The surface that the nanobody covered on ribosome hibernation promoting factor, from Planctomycetota, was formed by neighbouring β-strands and one side of a helix. The strands mixed charged side chains with nonpolar ones, while the helix presented lysines and glutamines. Nothing here was tested at the bench: both the structures and the effects on binding were computed.

Target sequence: MTPSGALSVQVSIAVRHGHLSEASQEKLKEKVEKIGRYFDRLMSIEVVVELKNEHIPEVEIMVSAEHKHDFVAHDKADKLFASVDSAVQKIEQQLRKYKEKLQKRHRKAEQRRQDHAEDLPIEG

Starting nanobody: QVQLQESGGGLVQAGGSLRLSCAASGSIFSIPRMGWYRQAPGKQRELLASISYLGSTNYADSVKDRFTISRDNAKNTVYLQINSLKPEDTAVYYCNSLVSYDGDDLENYWGQGTQVTVSS

Structure prediction before any mutation:
Amino acid sequence: MTPSGALSVQVSIAVRHGHLSEASQEKLKEKVEKIGRYFDRLMSIEVVVELKNEHIPEVEIMVSAEHKHDFVAHDKADKLFASVDSAVQKIEQQLRKYKEKLQKRHRKAEQRRQDHAEDLPIEG
Amino acid sequence: QVQLQESGGGLVQAGGSLRLSCAASGSIFSIPRMGWYRQAPGKQRELLASISYLGSTNYADSVKDRFTISRDNAKNTVYLQINSLKPEDTAVYYCNSLVSYDGDDLENYWGQGTQVTVSS
Repeated sequence: MTPSGALSVQVSIAVRHGHLSEASQEKLKEKVEKIGRYFDRLMSIEVVVELKNEHIPEVEIMVSAEHKHDFVAHDKADKLFASVDSAVQKIEQQLRKYKEKLQKRHRKAEQRRQDHAEDLPIEG
Repeated sequence: QVQLQESGGGLVQAGGSLRLSCAASGSIFSIPRMGWYRQAPGKQRELLASISYLGSTNYADSVKDRFTISRDNAKNTVYLQINSLKPEDTAVYYCNSLVSYDGDDLENYWGQGTQVTVSS
């Protein structure tokens, strides 16, 4: 029994080659937690912030859902939260497409076997 | 379309080392995750290591003391340094990449494999 994604999803943030203030970390967490409100079967969200070039912060968001379905986005911009917003938008687009696949698969599952192949997981 | 090309395999004596490389080419927007698998005759393909675009790694317990994954994002290339090789490491080693064509869709691509043979 899985709790609602927005209330129970595990979020972790790693910052590399730099530092984020507590306020920035909280703002980042709030933005990525909203991803769970769009799709209620999420298990975890991992965020990596790369600050090696402080003028071009990079953000990677890795979202794990039930049954080893993973969603990954990376982006960079001249401001951290522009990079975050862009990466979040990419994750949301991937989730919308996945939900559309589930709806098509539901119709076919009543009359056919499903494909047996699995995609490469993000985590081994 | 995307193609993965493995290289660096071959015959090596036990205790030796090899460095495997895999270059991705084609119409690529990003490669959020790359990884290495192997398959020995009569066995299932097993994940050895994976690495994300920003360098987060995951290793199978059986190899994490001897294998090191890395990537060069400018070249879209993933590497696997395999050290202290044993005869039981003999297998075909496969590169896998999770590729984004346009930022939205993710597809898995596989290389053809490179043979690693460890003699005792």

Residues are numbered sequentially along each chain, not by an antibody convention. In the starting model, the binder's CDR2 loop lay across the strands, CDR1 met the target's Val72 and Ile122, and CDR3 reached the helix at Gln94 and Lys97. Each step edited the baseline, meaning the best design so far, and was compared with it.

## Step 1: Gly55 and Asp105

The edits p.Gly55Tyr + p.Asp105Ile left computed binding about level, and the baseline stood. In CDR2, Tyr55 only grazed the target's Arg16, as glycine had. In CDR3, Asp105 had formed a salt bridge with the target's Lys97, which the uncharged isoleucine merely brushed. The binder also shifted, so the value of that bridge could not be judged separately.

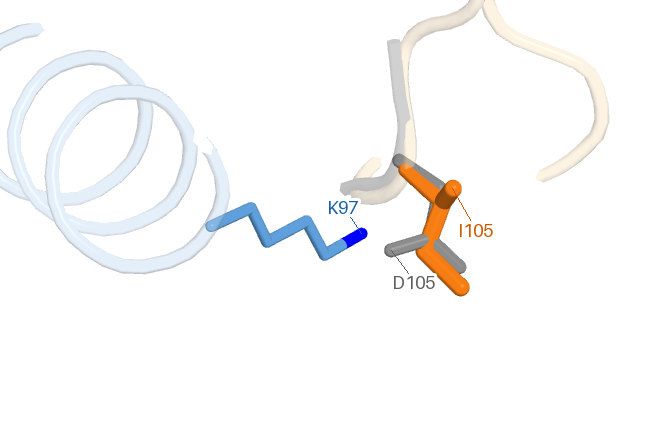
The p.Asp105Ile edit near Lys97, with the old binder laid onto the new pose, the old side chain gray, the new one orange and target residues blue. Dashes in these pictures mark polar contacts in a single prediction; the description keeps to bonds found in a majority of the models.

## Step 2: Leu54

Next, p.Leu54Tyr was predicted to diminish binding and was dropped. Leu54 of CDR2 had nestled among the target's Val48, Glu50, Glu58, Glu60 and His74, while its backbone hydrogen-bonded to Arg16 and Glu60. The variant could not be placed reliably. A longer, rigid ring may have been hard to fit without displacing that backbone.

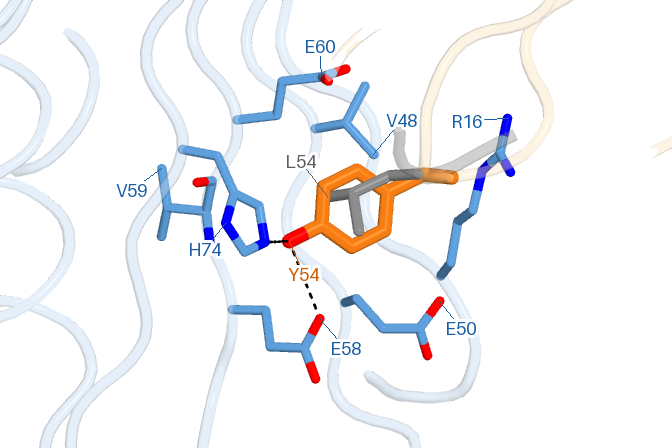
Position 54 in p.Leu54Tyr, with target residues including Arg16, Val48, Glu60 and His74.

## Step 3: Tyr53 and Asp104

With p.Tyr53Leu + p.Asp104Gly, computed binding went down, and neither edit was kept. Tyr53 of CDR2 had rested against the target's His74 and made a backbone hydrogen bond to Glu60. Asp104 of CDR3 had only skimmed Gln93, Gln94 and Lys97 on the helix. No dependable pose emerged. Losing the aromatic ring was a plausible cause, but glycine could also have loosened CDR3.

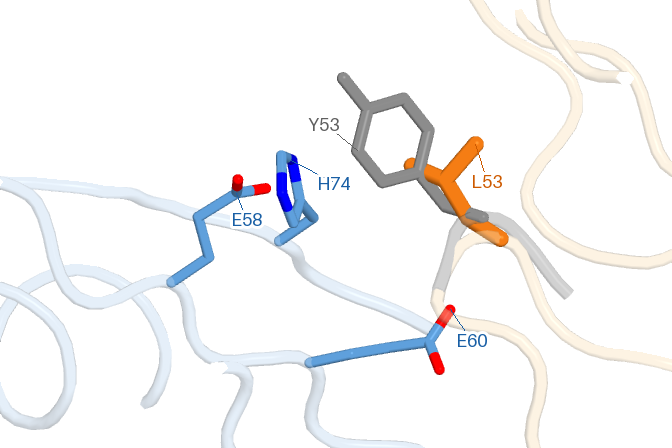
The p.Tyr53Leu edit beside the target's Glu58, Glu60 and His74.

## Step 4: Gly103

The calculation was indifferent to p.Gly103Asn, so glycine stayed. This CDR3 position had made only glancing contact with the target's Lys90, and asparagine supplied a side chain that lay against it. The added contact brought no evident predicted gain.

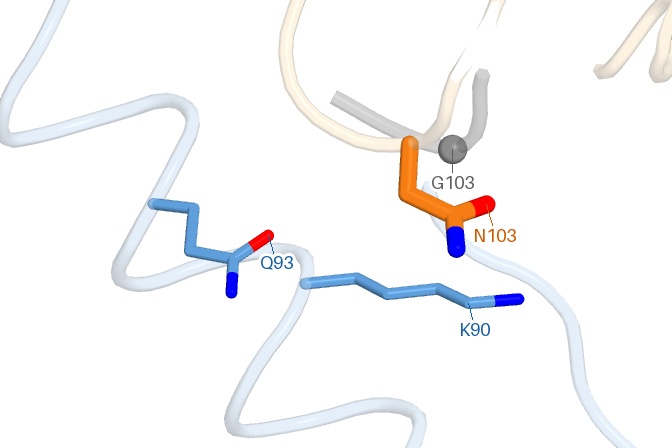
The p.Gly103Asn edit with the target's Lys90 and Gln93.

## Step 5: Leu54

The p.Leu54Ile variant was expected to be a weaker binder and was set aside. Leucine's packing around the target's Val48 and its backbone bonds to Arg16 and Glu60 gave way to an uncertain pose. Isoleucine has the same size and a similar nonpolar character, but branches closer to the backbone. Together with the tyrosine result, this suggested that the site was sensitive to shape.

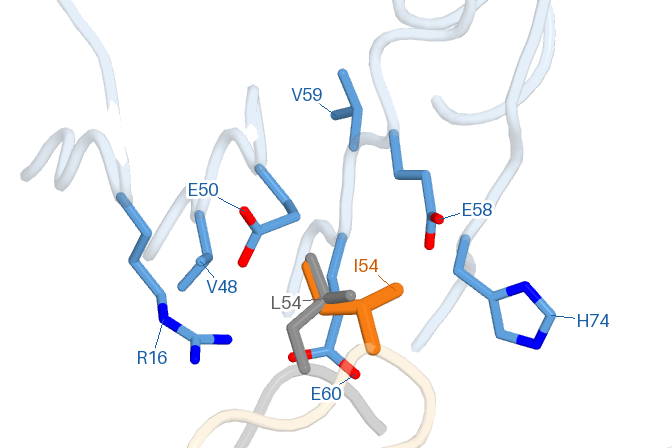
Position 54 in p.Leu54Ile, among target residues including Val48, Glu50, Glu58 and Glu60.

## Step 6: Asn58 and Asn108

The pair p.Asn58Lys + p.Asn108Asp was disfavored by the calculation and discarded. Neither Asn58 in CDR2 nor Asn108 in CDR3 had held a lasting contact with the target, yet the variant had no well-defined placement. The contacts did not explain this result or show which new charge mattered.

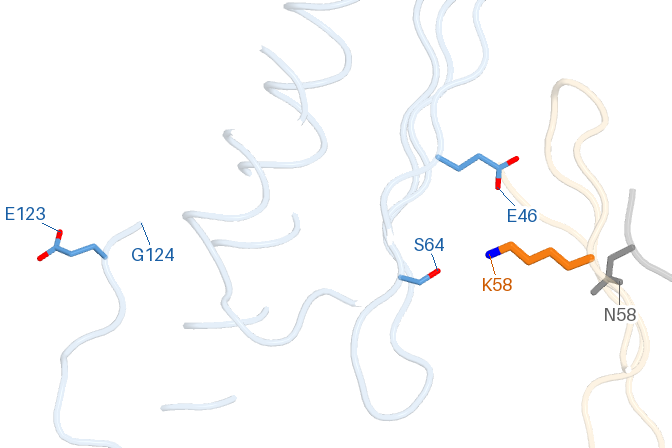
The p.Asn58Lys edit with the target's Glu46, Ser64, Glu123 and Gly124.

## Step 7: Tyr53

Computed binding fell with p.Tyr53Asp, and tyrosine was retained. The edit removed the ring that had leaned on the target's His74, and the pose became unreliable. A negative charge near the target's Glu58 and Glu60 might have been repelled, but the earlier leucine variant had also fared poorly, making the missing ring the simpler shared explanation.

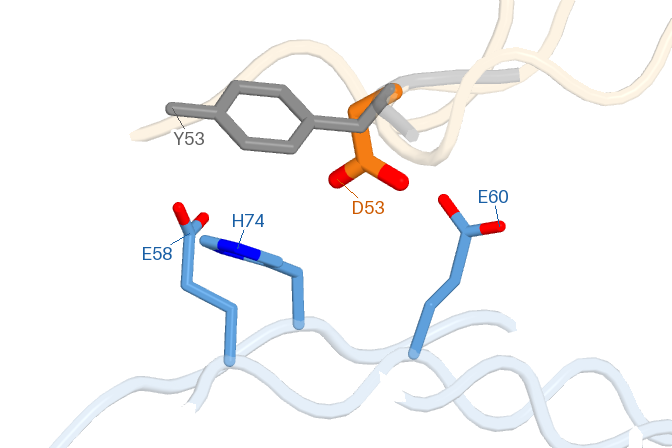
The p.Tyr53Asp variant laid onto the earlier design's pose, with the target's Glu58, Glu60 and His74.

## Step 8: Arg33

The edit p.Arg33Trp made no appreciable difference to predicted binding and was not adopted. Arg33 of CDR1 had lain against Ile122, near the end of the target chain. With tryptophan, the binder moved and the new ring just grazed Val72. The large aromatic side chain was tolerated but found no substantial packing.

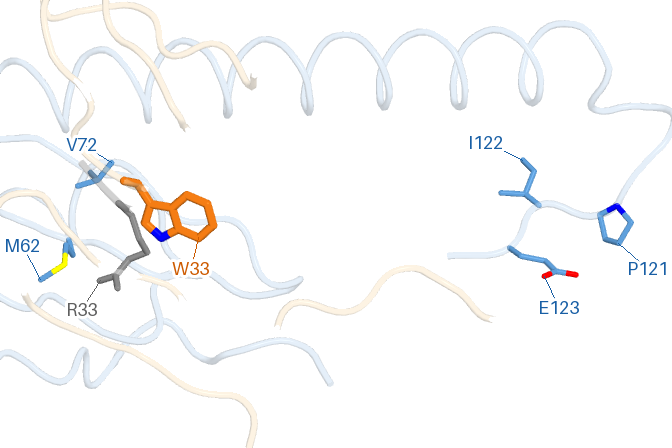
The p.Arg33Trp edit with target residues including Met62, Val72 and Ile122.

## Step 9: Leu54 and Gly55

Together, p.Leu54Arg + p.Gly55Asp were predicted to diminish binding, leaving the baseline in place. Leu54 had been closely surrounded by the target's strands, and Gly55 had lightly met Arg16. On paper, arginine could pair with the target's glutamates and aspartate with its Arg16, but no trustworthy pose resulted. This fitted a preference for leucine's shape, although the second edit could have contributed.

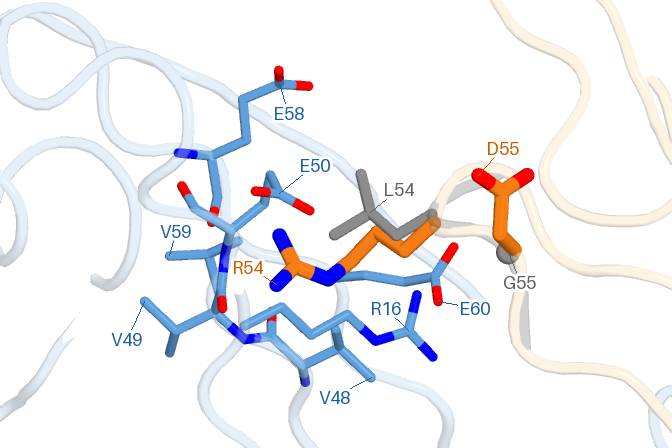
The p.Leu54Arg + p.Gly55Asp variant laid onto the earlier design's pose, with target residues including Arg16, Glu50, Glu58 and Glu60.

## Step 10: Ser52

The calculation disfavored p.Ser52Lys, and serine remained. Ser52 of CDR2 had hydrogen-bonded to the target's Glu60, whereas the lysine variant could not be positioned with confidence. Its charge complemented the glutamate, but its long side chain probably did not fit where a small hydroxyl had served.

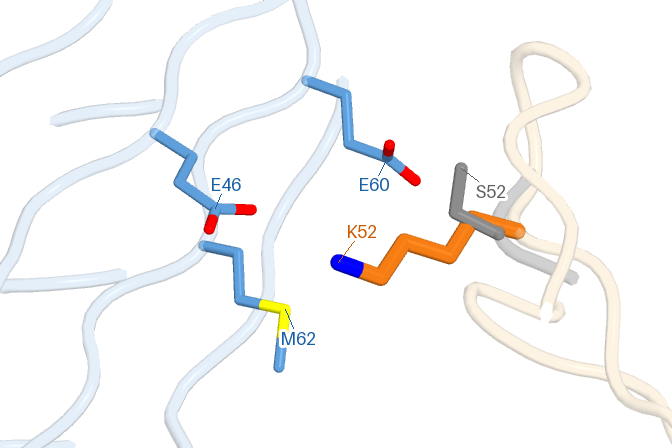
The p.Ser52Lys edit near the target's Glu46, Glu60 and Met62.

## Step 11: Arg33 and Asn108

The design carrying p.Arg33Phe + p.Asn108Leu was expected to bind more weakly and went no further. Arg33 had contacted the target's Ile122, Asn108 had lacked a steady partner, and the new pose was uncertain. Since tryptophan had been tolerated at 33, losing arginine was not a sufficient explanation. Asn108 had now changed in two disfavored pairs, hinting at a role in shaping CDR3 that neither pair isolated.

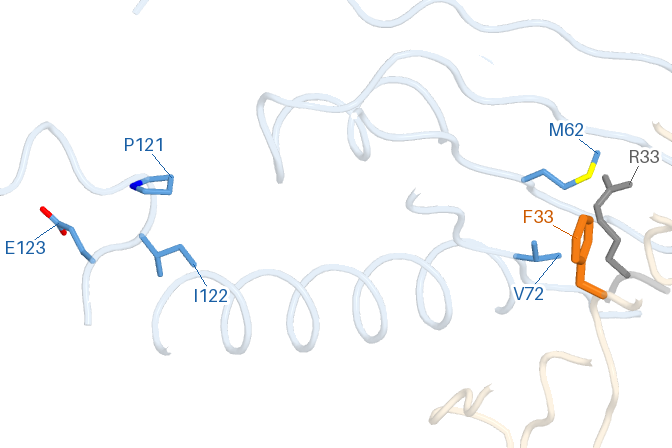
The p.Arg33Phe edit with target residues including Met62, Val72 and Ile122.

## Step 12: Ser56 and Asn58

The combination p.Ser56Val + p.Asn58Lys was predicted to boost binding and became the baseline. Ser56 of CDR2 had only brushed the target's Arg16, Val48 and Met62. Valine settled against Met62, a nonpolar partner suited to its methyl groups. Lys58 came lightly up to the target's Ser64, where asparagine had had no stable contact.

The valine packing offered the clearer explanation, though neither edit was tested alone. The result also showed that Lys58, part of the disfavored pair in step 6, was acceptable in different company.

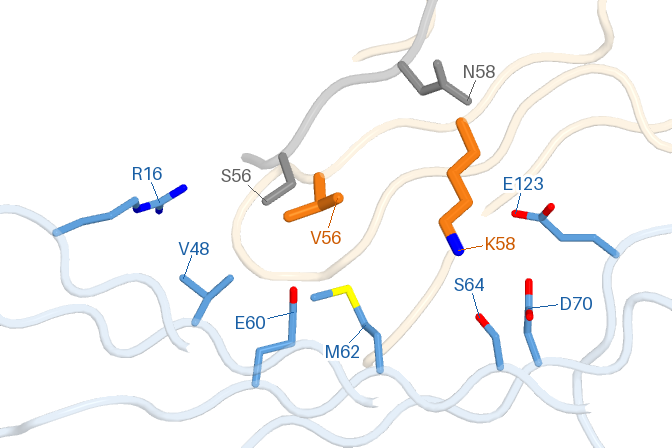
The p.Ser56Val + p.Asn58Lys edits with target residues including Arg16, Val48, Met62 and Ser64.

## Step 13: Leu106

Computed binding held roughly steady with p.Leu106Ile, and leucine was kept. Both side chains at this CDR3 position packed against Gln94 on the target's helix. The same exchange had been disfavored at position 54, so the helix contact appeared less demanding about branching.

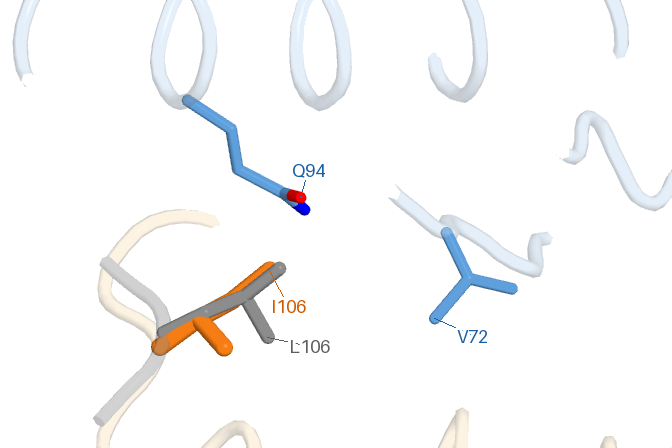
The p.Leu106Ile edit with the target's Val72 and Gln94.

## Step 14: Tyr53

With p.Tyr53Ser, computed binding dropped sharply, and the edit was rejected. Tyrosine's contact with the target's His74 and its backbone bond to Glu60 were replaced by no reliable arrangement. Serine kept a hydroxyl and added no charge, but lacked the ring. All the replacements at 53 thus pointed to aromatic packing, which may also have steadied the backbone against Glu60.

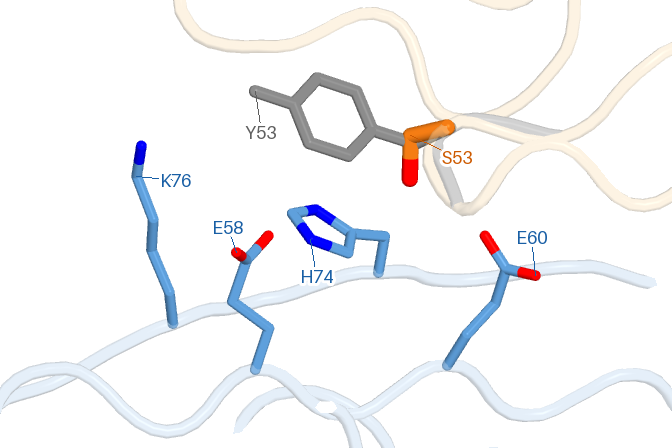
The p.Tyr53Ser variant laid onto the earlier design's pose, with the target's Glu58, Glu60, His74 and Lys76.

## Step 15: Pro32

The edit p.Pro32Leu was favored by the calculation and carried forward. Like proline, leucine at this CDR1 position packed on the target's Val72. Elsewhere, the binder's Leu106 gained a contact with the target's Phe71. Leucine's longer reach and freer backbone may have allowed a better fit over the nonpolar part of the strand.

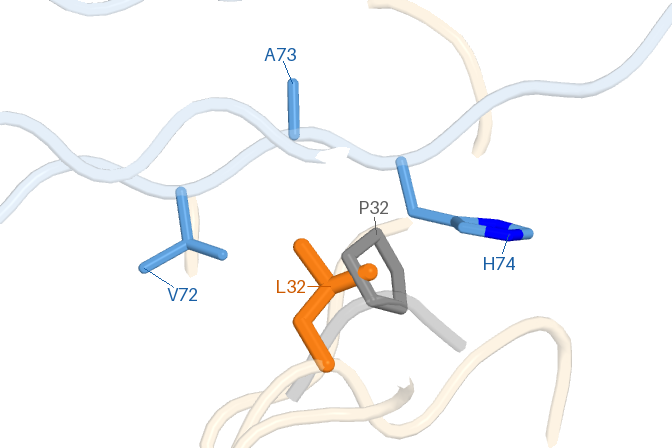
The p.Pro32Leu edit beside the target's Val72, Ala73 and His74.

## Step 16: Leu32

The p.Leu32Ser variant was expected to be a much weaker binder, so Leu32 stayed. Serine kept no steady contact where leucine had covered the target's Val72. The binder shifted, and its Leu106 lost both Phe71 and Gln94. Serine also frees the backbone relative to proline, so leucine's advantage more likely came from nonpolar bulk than from flexibility alone.

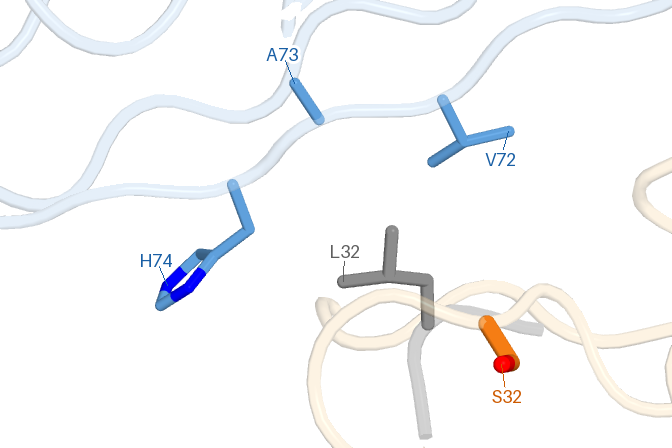
The p.Leu32Ser edit beside the target's Val72, Ala73 and His74.

## Step 17: Arg33 and Leu98

Computed binding declined with p.Arg33Pro + p.Leu98Arg, and both edits were abandoned. In this baseline, Arg33 packed against the target's Asp70 and formed a salt bridge with it, while Leu98 of CDR3 rested on Val72. The edits traded those roles: Pro33 met Val72 and Arg98 paired with Asp70.

The pose moved, however, separating the binder's Leu32 from Val72, Asp105 from Lys97 and Leu106 from Phe71. Supplying similar chemistry from different positions apparently came at the expense of surrounding contacts.

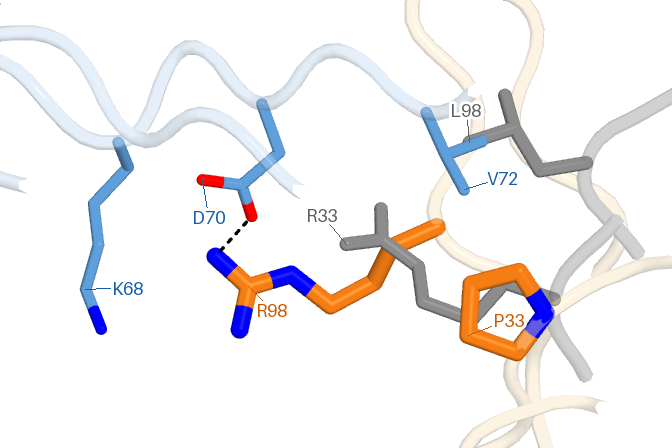
The p.Arg33Pro + p.Leu98Arg edits with the target's Lys68, Asp70 and Val72.

## Step 18: Ser30 and Asp104

The pair p.Ser30Glu + p.Asp104Tyr was predicted to boost binding and replaced the baseline. Ser30 of CDR1 had lacked a steady partner, whereas glutamate reached the target's His74, packing against it and forming a hydrogen bond. Asp104 had only skimmed Gln94 and Lys97, but tyrosine lay against Lys90 and Gln93, whose methylene groups can support an aromatic ring. Either edit or both could have produced the gain, which came even though the binder's Leu106 lost its contact with Phe71.

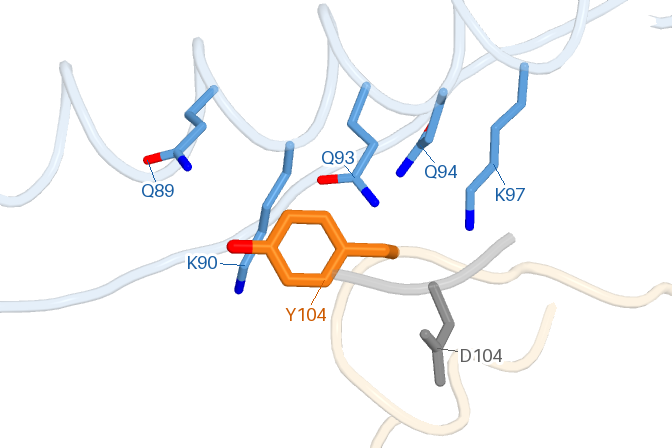
The p.Asp104Tyr edit with the target's Gln89, Lys90, Gln93, Gln94 and Lys97.

## What the predictions favored

The best design overall carried p.Ser30Glu + p.Pro32Leu + p.Ser56Val + p.Asn58Lys + p.Asp104Tyr. It was predicted to bind far better than the starting nanobody, with a confidently modelled interface in which Lys58 formed a salt bridge to the target's Glu46.

Final nanobody: QVQLQESGGGLVQAGGSLRLSCAASGSIFEILRMGWYRQAPGKQRELLASISYLGVTKYADSVKDRFTISRDNAKNTVYLQINSLKPEDTAVYYCNSLVSYDGYDLENYWGQGTQVTVSS

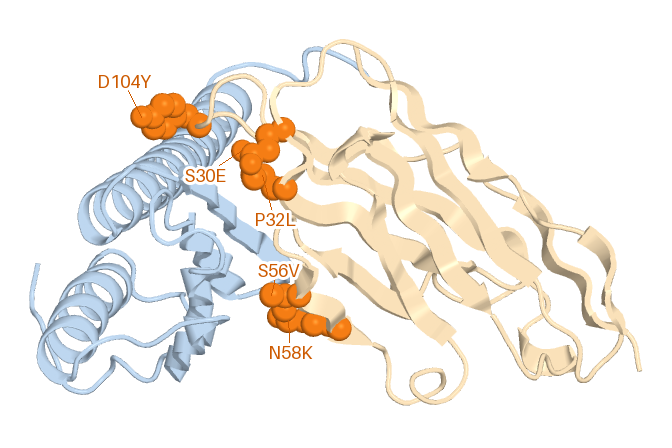
The whole final complex, with the target pale blue, the binder pale orange and side chains that differ from the start shown as orange spheres.

On the strands, the predictions favored a closely fitted CDR2: a small hydrogen-bonding Ser52 facing the target's Glu60, an aromatic Tyr53 against His74, and leucine specifically at 54, with its backbone bonded to Arg16 and Glu60. The target's Val72 called for nonpolar cover, supplied by the binder's Leu32 and Leu98.

Around this core, the favored design placed Val56 on the target's Met62 and matched Glu30 with His74, Arg33 with Asp70 and Lys58 with Glu46. On the helix, Tyr104 lay over Lys90 and Gln93, Asp105 paired with Lys97, and position 106 accepted leucine or isoleucine against Gln94. The individual worth of most of these outer contacts remained unresolved.

The calculations argued against removing the ring at 53, reshaping 54, putting a long side chain at 52 or a small polar one at 32, and, more tentatively, altering Asn108. A nearby opposite charge was not enough to justify an edit. Predicted gains came when the CDR2 core was left intact and the packing around it was extended.